# Editing an antibody Fv against D,D-heptose 1,7-bisphosphate phosphatase

The target is bacterial D,D-heptose 1,7-bisphosphate phosphatase: MPKPAIFLDRDGTLIEERHYLSEPAQVSIFPGAIEALSQLSQAGYALVIVTNQSGIGRGLFTEDQLAIVHRHLEKSLADGGVSLDGIYHCPHAPDQACECRKPLPGLVRRACDDLGLDPARSWVIGDKPADVALGMNVGARPILVLTGYGESSRTAPEVAAASAHIAEDLPSATRFILDSH

The starting Fv, numbered sequentially along each chain: VH: EVQLVQSGAEVKKPGASVKVSCKASGYTFNNYWIHWVRQAPGQGLEWIGGIAPVSGKTKYRQKFQGRVTMTADTSTSTVYMELSSLRSEDTAVYYCARVNPSSNPEDDDDWLDVWGQGTLVTVSS VL: DVQVTQSPSSLSASVGDRVTITCRSSQSPQNLYGKNYMSWYLHKPGKAPQLLIYETSNRASGVPDRFSGSGSGTDFTLTISSLQPEDFATYYCMQDFNDRATFGQGTKVEIK

Computed backbone of the complex, before any changes:
């Protein structure tokens, strides 16, 4: 049986938004996020980051720099007892043709193929309209968090069209998911 | 505080080259494109090109393609614009400016939030 | 390349007048939301340009309430609701698309 997952945005949802973040020292995990992820993992969800990283396509940082940032993030989560099942990113600038830049489904599809996941039993959590639209595009349930860009995103047509749940932050989104479980 | 500080005024003869510097401070230099914009006497603002400092990726207005080179030195947080084969029409004030990303980083609709003080380049016959 | 047409090229007005400057972009809306954005700059002789409006309608920090921006599609407007003596300047719109910027031709505002 394919496993349910949490498809999680990185910037503004798990870590503070640092426009075109490229260095490990810039990573700042939101309060309560590690505990929230631990609860979701204990409830049987795979934990998967799906993130647009247009800074690569725009030439602001490299795949190697991103890999170093993500290794640091994984270590920080592991020090708090959380292991991610995967991290997937789109490196393309907004004007580049691809199948992976959210809300296009390519990152989720790849994760589902690699890890044996069921999007219909899964959630997409993010602070941007593209995250909500991604959930709808892959048949997962979207949640908008109000951290990062969430306050400006909450009035977007995608949020209304999806009837997305709006949560203050990742811990609040987690409580909602677990109460729905 | 975010600042861009440019090198001083230059006087050049036609056919020469000029290299203007723009030193950034108060922010994470590597995370922002820098544009170069000029204004010739009696003319409007004209975009010359831009550079992403860490990769050296550039985009130039077609008019300047072949005559302009932009480079960056991340160790000193400085970008450079070199304009070659100077003509009297290149007499202008040259500005560097930091590109701020949109409030939705998924969009490609940036703006120029911080500007250098300008560098007058005079090309005299 | 994107082209931006700004009008008028110059105007003269009295203190207290309402001033309207327009820009039209050759860039059509093309993304999921069909939006174009425009930013506006003030430029005084001997000084660097100053950001006034970003994302069509948002005032930059420290910009007085008399400045407002609006528009959608290809047509954008900067309005100064009550012109002040310090508003003598040249105004430019600018659109950044695909890491390329295009300025309008500028509007010189002279106070009588």
């Amino acid at each position: 049986m394919p496993k349910p997952a949490i498809f999680l945005d990185r910037d503004g949802t798990l870590i503070e938004e640092r426009h075109y973040l490229s260095e490990p020292a810039q990573v700042s995990i939101f309060p309560g996020a590690i505990e929230a992820l631990s609860q979701l993992s204990q409830a049987g969800y795979a934990l998967v980051i799906v993130t647009n990283q247009s800074g690569i396509g725009r030439g602001l940082f490299t795949e190697d720099q991103l890999a170093i940032v993500h290794r640091h993030l994984e270590k920080s989560l592991a020090d708090g007892g959380v292991s991610l099942d995967g991290i997937y990113h789109c490196p393309h600038a907004p004007d580049q043709a691809c199948e992976c830049r959210k809300p296009l489904p390519g990152l989720v599809r790849r994760a589902c193929d690699d890890l044996g996941l069921d999007p219909a039993r899964s959630w997409v959590i993010g602070d941007k309209p593209a995250d909500v639209a991604l959930g709808m595009n892959v048949g997962a349930r979207p949640i908008l968090v109000l951290t990062g860009y969430g306050e400006s995103s909450r009035t977007a047509p995608e949020v209304a069209a999806a009837s997305a749940h709006i949560a203050e932050d990742l811990p609040s989104a987690t409580r909602f998911i677990l109460d729905s479980h | 505080e975010v600042q861009l500080v440019q090198s001083g005024a230059e006087v050049k003869k036609p056919g020469a080259s000029v290299k203007v510097s723009c030193k950034a401070s108060g922010y994470t230099f590597n995370n922002y494109w820098i544009h170069w914009v000029r204004q010739a006497p009696g003319q409007g603002l004209e975009w010359i090109g831009g550079i992403a400092p860490v990769s050296g990726k550039t985009k130039y207005r077609q008019k300047f393609q072949g005559r302009v080179t932009m480079t960056a030195d991340t160790s000193t947080s400085t970008v450079y614009m070199e304009l070659s084969s100077l003509r009297s029409e290149d007499t202008a004030v040259y500005y560097c400016a930091r590109v701020n990303p949109s409030s939705n980083p998924e969009d490609d609709d940036d703006w120029l939030d911080v500007w250098g003080q300008g560098t007058l380049v005079t090309v005299s016959s | 390349d994107v082209q931006v047409t700004q009008s008028p090229s110059s105007l003269s007005a009295s203190v207290g007048d309402r001033v309207t400057i327009t820009c039209r972009s050759s860039q059509s809306p093309q993304n999921l939301y069909g939006k174009n954005y425009m930013s506006w700059y003030l430029h005084k002789p001997g000084k660097a340009p100053q950001l006034l409006i970003y994302e069509t309608s948002n005032r930059a920090s420290g910009v007085p309430d008399r400045f407002s921006g609006s528009g959608s599609g290809t047509d954008f407007t900067l309005t100064i609701s009550s012109l002040q003596p310090e508003d003598f300047a040249t105004y430019y719109c600018m659109q950044d698309f695909n890491d390329r910027a295009t300025f309008g031709q500028g509007t010189k505002v002279e106070i009588k």

All structures here are computed, and their effects on binding are predicted rather than measured.

## VH D108->G and VL L32->P

VH D108 rests against the target's P94, and VL L32 grazes its E158 (residues without VH or VL are the target's). With both edits, predicted binding is far stronger, so this mutant becomes the template, the design on which further edits are made.

Neither new residue holds a steady contact, but VH D107 gains hydrogen bonds to Y20 and S54 and a salt bridge to R58. A flexible glycine may let its neighbour settle there, though the two edits are not tested separately.

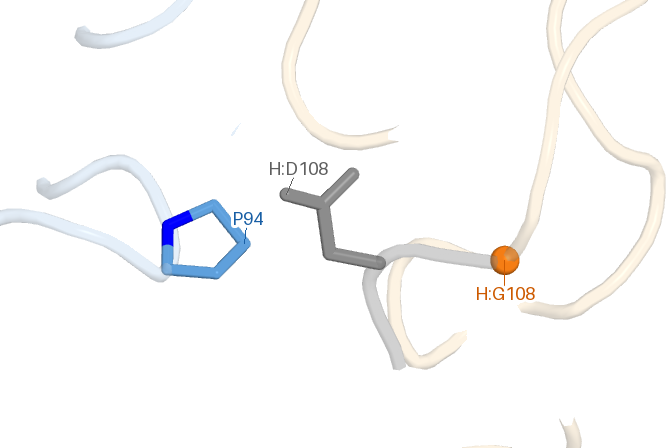
VH D108->G beside P94, with the old side chain gray, the new residue orange and the target blue. The close-ups each come from a single predicted structure, whose polar contacts are dashed; a bond that most other predictions lack is treated as absent in the text.

## VH P101->F and VH E106->D

VH P101 lies against Y20, while VH E106 brushes R101, K128 and A130. Predicted affinity is lower, and the template stays.

The phenylalanine touches H19 and Y20, and the aspartate pairs with R101, but VH D107 loses its bonds to Y20, S54 and R58. That loss probably outweighs the gains.

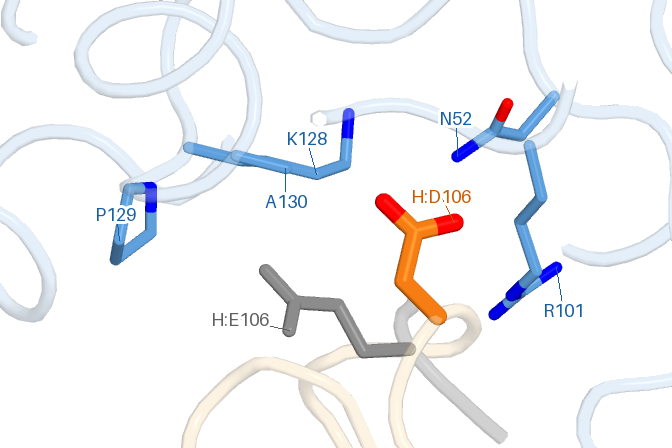
VH E106->D among N52, R101, K128 and A130.

## VH V54->L and VH D107->Y

VH V54 skims G59, L60 and Q65. VH D107 hydrogen-bonds to Y20 and S54, forms salt bridges with R58 and R101, and touches P94. This mutant is predicted to bind worse.

The pose shifts, with the leucine reaching F61 and the tyrosine finding no stable partner. A neutral ring is presumably a poor substitute for a carboxylate between two arginines.

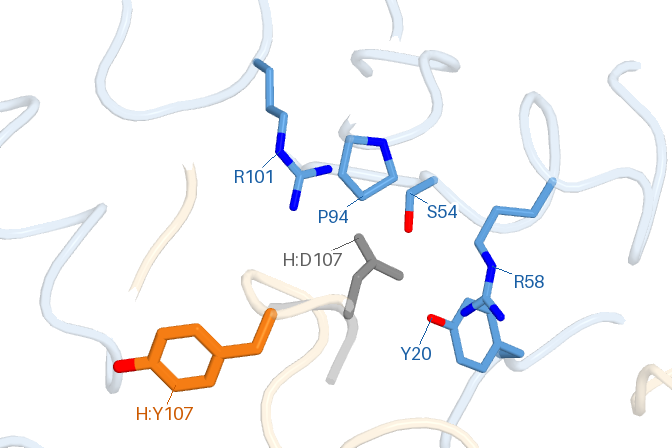
VH D107->Y with Y20, S54, R58, P94 and R101.

## VH V54->L and VH E106->D

Both old residues make only glancing contacts, VH V54 around L60 and VH E106 around R101. Predicted affinity is about the same, so the template is kept.

The leucine again meets F61 and the aspartate grazes R101, while VH W33 loses its packing against L60. Gain and loss may cancel.

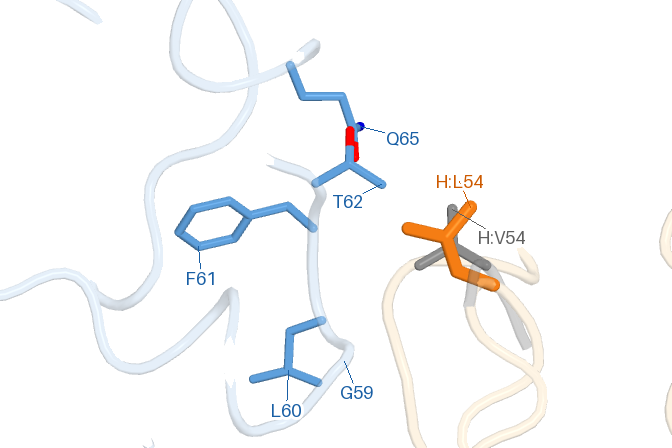
VH V54->L near G59, L60, F61 and Q65.

## VH A52->I and VH D107->G

VH A52 sits against G59, and VH D107 holds its polar network around R58. Predicted binding is far weaker.

No reliable pose emerges, so contacts cannot explain the result. Losing the carboxylate and crowding G59 are both plausible causes.

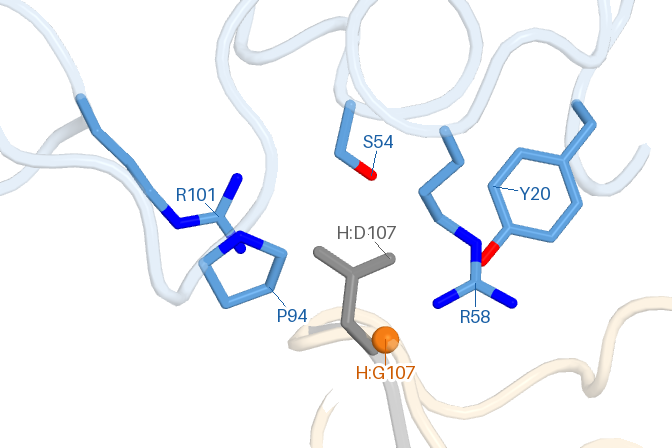
VH D107->G with Y20, S54, R58, P94 and R101.

## VH G108->D and VL P29->F

Neither old residue touches the target steadily. The mutant is predicted to bind worse.

The phenylalanine makes no lasting contact. The restored aspartate pairs with R58, while VH D107 loses R58, Y20 and S54. The adjacent acids may compete for one arginine, which would also explain the first mutant.

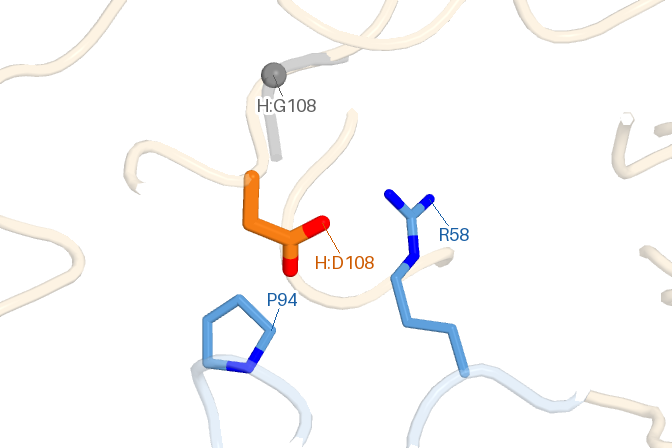
VH G108->D beside R58 and P94.

## VH N31->H and VH S103->W

VH N31 lightly touches S22 and L60, and the backbone of VH S103 hydrogen-bonds to H19 and Y149. Predicted affinity is much lower.

The modelled complex is too uncertain to show contacts. Tryptophan may be too bulky where the backbone runs so close to the target, but the histidine could also contribute.

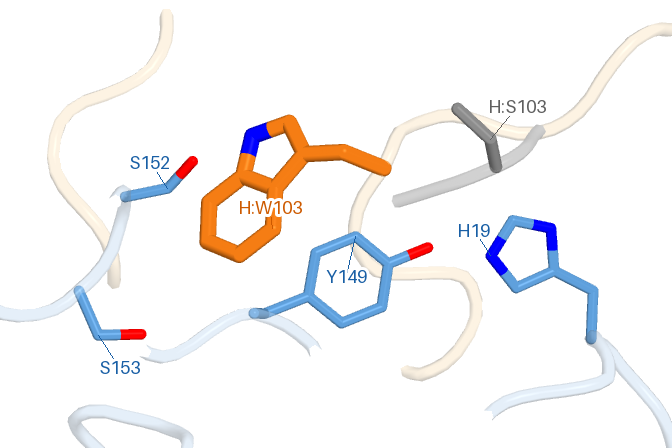
VH S103->W near H19, Y149, S152 and S153.

## VH V54->F and VH S55->Y

VH V54 skims G59, L60 and Q65, while VH S55 lies against G59 and bonds to its backbone. This mutant is predicted to bind far worse.

The Fv cannot be placed with confidence. One guess is that two adjacent rings do not fit against this target loop.

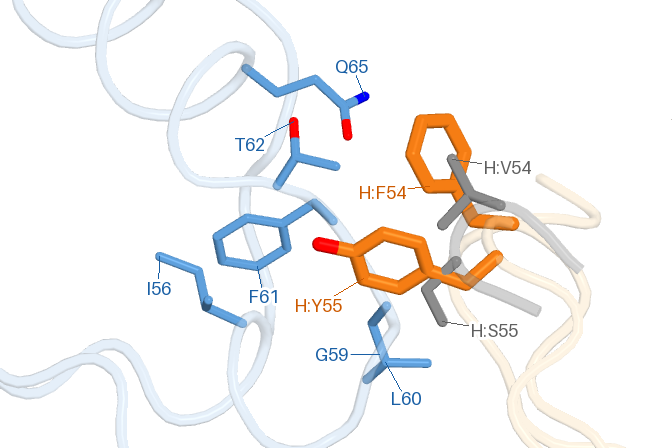
VH V54->F and VH S55->Y near G59, L60, F61 and Q65.

## VL Y33->H and VL D99->N

VL Y33 leans on R101, and VL D99 forms a salt bridge with R58. Predicted binding is weaker.

The histidine has no steady partner, the asparagine holds R58 by only a hydrogen bond, and VH D107 loses Y20, S54 and R58. Removing charge and packing around the arginines likely loosens the wider network.

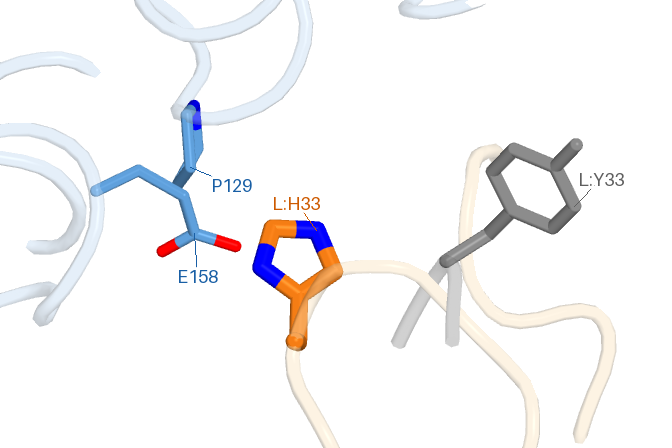
VL Y33->H near P129 and E158, with the old binder laid onto the new pose.

## VH K57->N and VL Y33->M

VH K57 hydrogen-bonds to the backbone of G57, and VL Y33 rests on R101. With these edits, predicted affinity is far lower.

There is no trustworthy pose to interpret. Asparagine may be too short to reach G57, and methionine lacks a flat ring to lay against arginine.

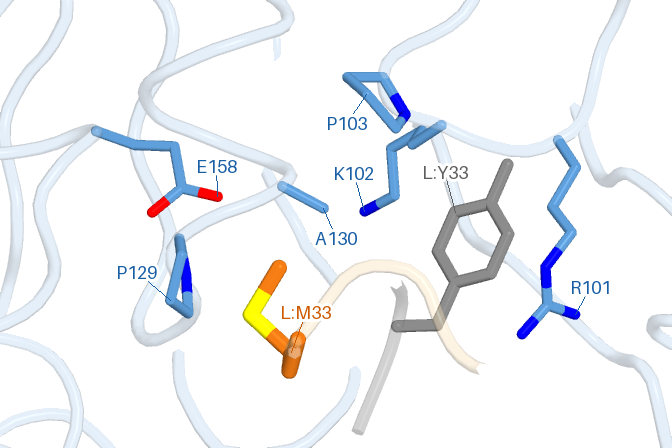
VL Y33->M near R101, P129 and E158, with the mutant laid onto the template's pose.

## VH K59->Y and VH P105->Y

VH K59 pairs with D95, while VH P105 nestles against K128 and Y149. The mutant is predicted to bind worse.

VH Y59 makes no stable contact, and VH Y105 only grazes R101. VL R100 takes over D95, but VH D107 loses R58. The tyrosines apparently replace neither the lysine's charge nor the proline's compact fit.

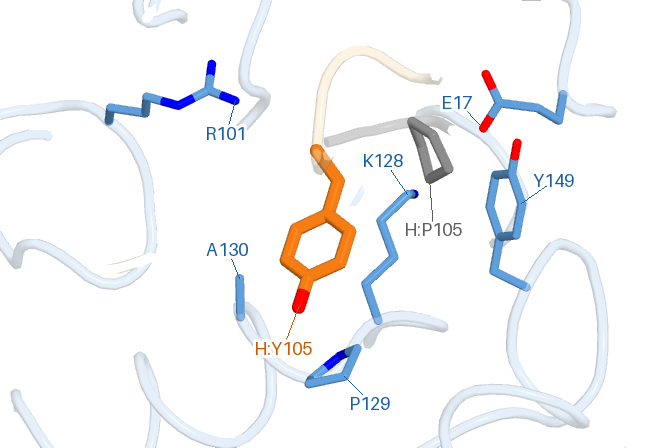
VH P105->Y among R101, K128 and Y149.

## VH N31->K and VH V54->L

VH N31 just reaches S22 and L60, and VH V54 sits loosely by G59, L60 and Q65. Predicted affinity is higher, and this mutant becomes the template.

The lysine forms a salt bridge with E23, and the leucine packs against F61. Since the leucine brings no net gain alongside VH E106->D, the new charge pair may matter more, although neither edit is tested alone.

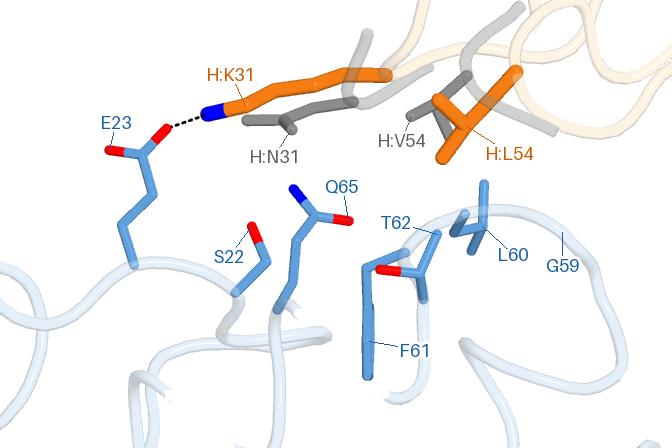
VH N31->K and VH V54->L near S22, E23, L60 and F61.

## VH L54->I and VH S103->D

VH L54 contacts F61. VH S103 touches H19 and bonds through its backbone to H19 and Y149. Predicted binding is much weaker than the new template's.

The isoleucine meets L60 instead of F61, and the aspartate keeps only the Y149 bond. VH S55 gains a bond to the G59 backbone, but VH K31 loses E23. Altered branching, added charge or both may displace this edge of the interface.

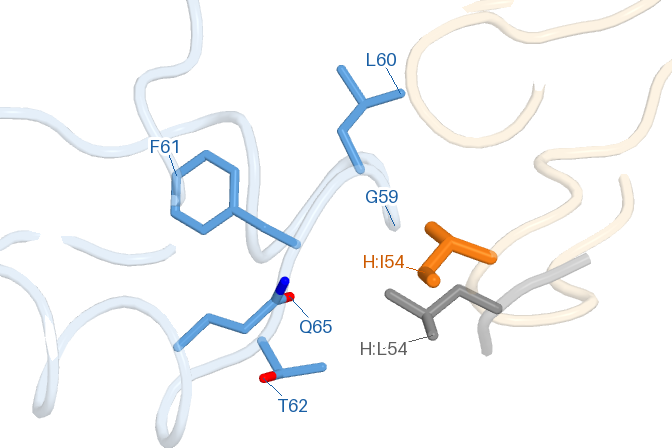
VH L54->I near G59, L60 and F61.

## VH D110->S and VL Y33->L

VH D110 pairs with R58, and in this template VL Y33 hydrogen-bonds to R101. The mutant is predicted to bind far worse.

The serine has no steady contact, and the leucine moves to P129. VH N104 picks up Y149, VH P105 trades K128 and Y149 for Y20, and VH D107 loses Y20. Taking a partner from each arginine probably costs more than this rearrangement recovers.

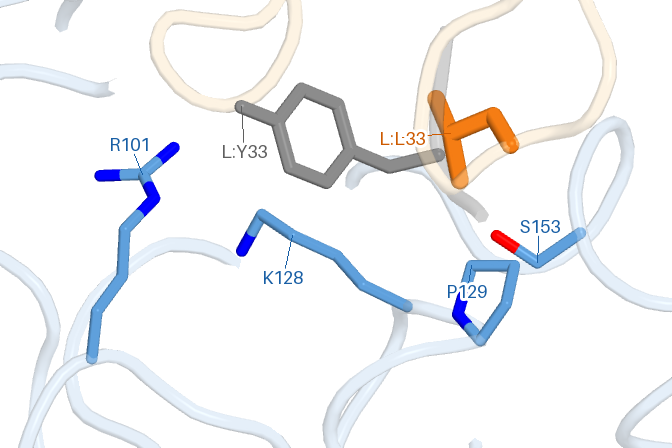
VL Y33->L near R101, K128, P129 and S153.

## VH K31->H and VH S103->L

VH K31 pairs with E23, and the VH S103 backbone bonds to H19 and Y149. Predicted affinity is much lower.

The histidine merely brushes S22 and L60. The leucine touches H19 and Y149 without the backbone bonds, and VH D107 loses Y20 and S54. Nonpolar packing seems unable to repay these polar losses.

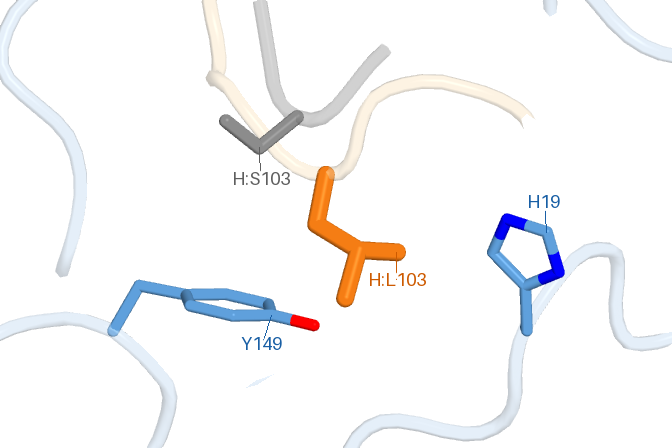
VH S103->L beside H19 and Y149, with the old binder laid onto the new pose.

## VH S103->T and VL D99->T

VH S103 engages H19 and Y149, while VL D99 pairs with R58. For this mutant, predicted binding is weaker.

VH T103 keeps both backbone bonds but no longer packs against H19, and VL T99 offers R58 only a hydrogen bond. As with VL D99->N, the missing charge is a likely cause.

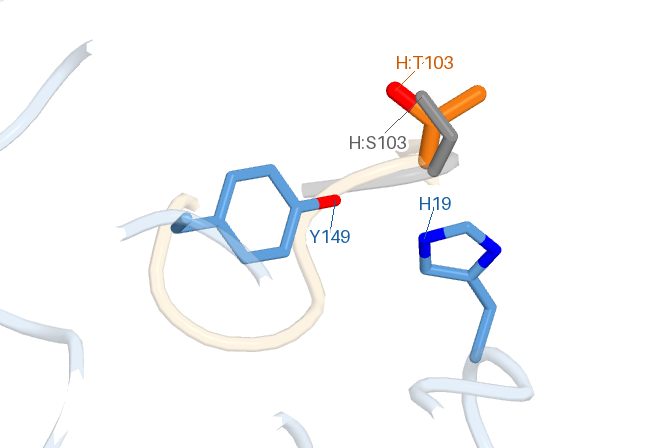
VH S103->T beside H19 and Y149.

## VH S103->E and VH D107->Y

VH S103 contacts H19 and Y149, and VH D107 links Y20, S54, R58, P94 and R101. The mutant is predicted to bind worse, so the template stays.

The glutamate preserves the serine's contacts. The tyrosine keeps P94 and R101 but makes neither salt bridge and misses Y20 and S54, so it is the likelier cause.

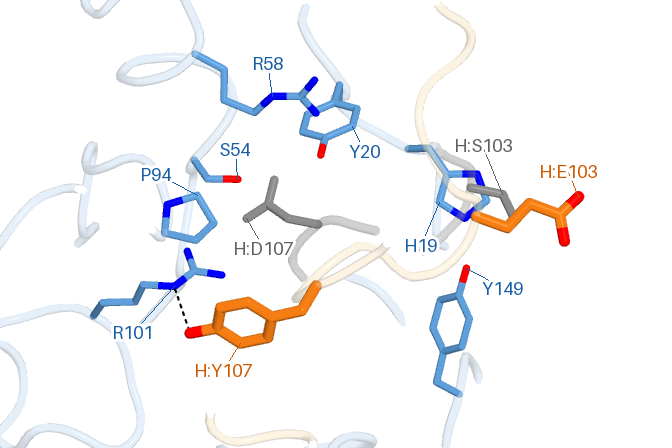
VH S103->E and VH D107->Y with H19, Y20, S54, R58, R101 and Y149.

## The final design and what the target wants

The best design carries VH N31->K, VH V54->L, VH D108->G and VL L32->P. Its interface is modelled with confidence, and its predicted affinity is far higher than the starting Fv's.

Its sequence: VH: EVQLVQSGAEVKKPGASVKVSCKASGYTFNKYWIHWVRQAPGQGLEWIGGIAPLSGKTKYRQKFQGRVTMTADTSTSTVYMELSSLRSEDTAVYYCARVNPSSNPEDGDDWLDVWGQGTLVTVSS VL: DVQVTQSPSSLSASVGDRVTITCRSSQSPQNPYGKNYMSWYLHKPGKAPQLLIYETSNRASGVPDRFSGSGSGTDFTLTISSLQPEDFATYYCMQDFNDRATFGQGTKVEIK

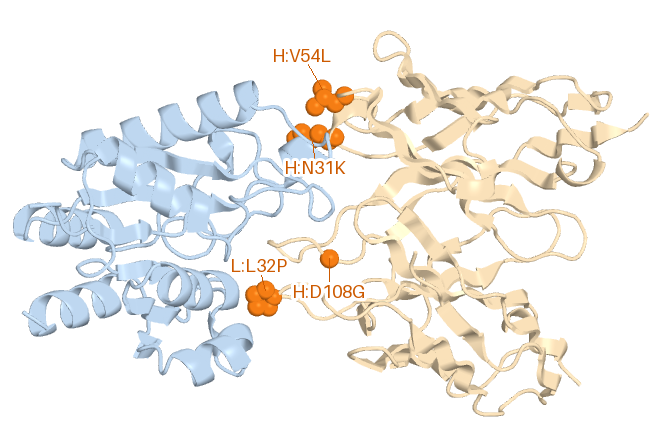
The final complex, with the target pale blue, the binder pale orange and side chains that differ from the start as orange spheres.

Because the edits come in pairs, preferences at single positions are inferences. Above all, the predictions favor acids around R58, at VH D107, VH D110 and VL D99. VH D107 also reaches Y20, S54 and R101, apparently helped by the flexible, uncharged VH G108, while VL Y33 gives R101 an aromatic, hydrogen-bonding partner.

Around this core, they favor lysines at VH 31 for E23, VH 59 for D95 and VH 57 for the G57 backbone, with leucine at VH 54 against F61. Compact residues suit the close approaches: VH A52 at G59, VH P101 at Y20, VH S103 at H19 and Y149, and VH P105 at K128 and Y149.

The predictions disfavor bulky replacements at those close approaches, paired rings at VH 54 and 55, an extra acid at VH 108, and neutral substitutes for the three acids around R58. No mutant that disrupts the VH D107 network is predicted to bind better, whatever contacts it gains elsewhere.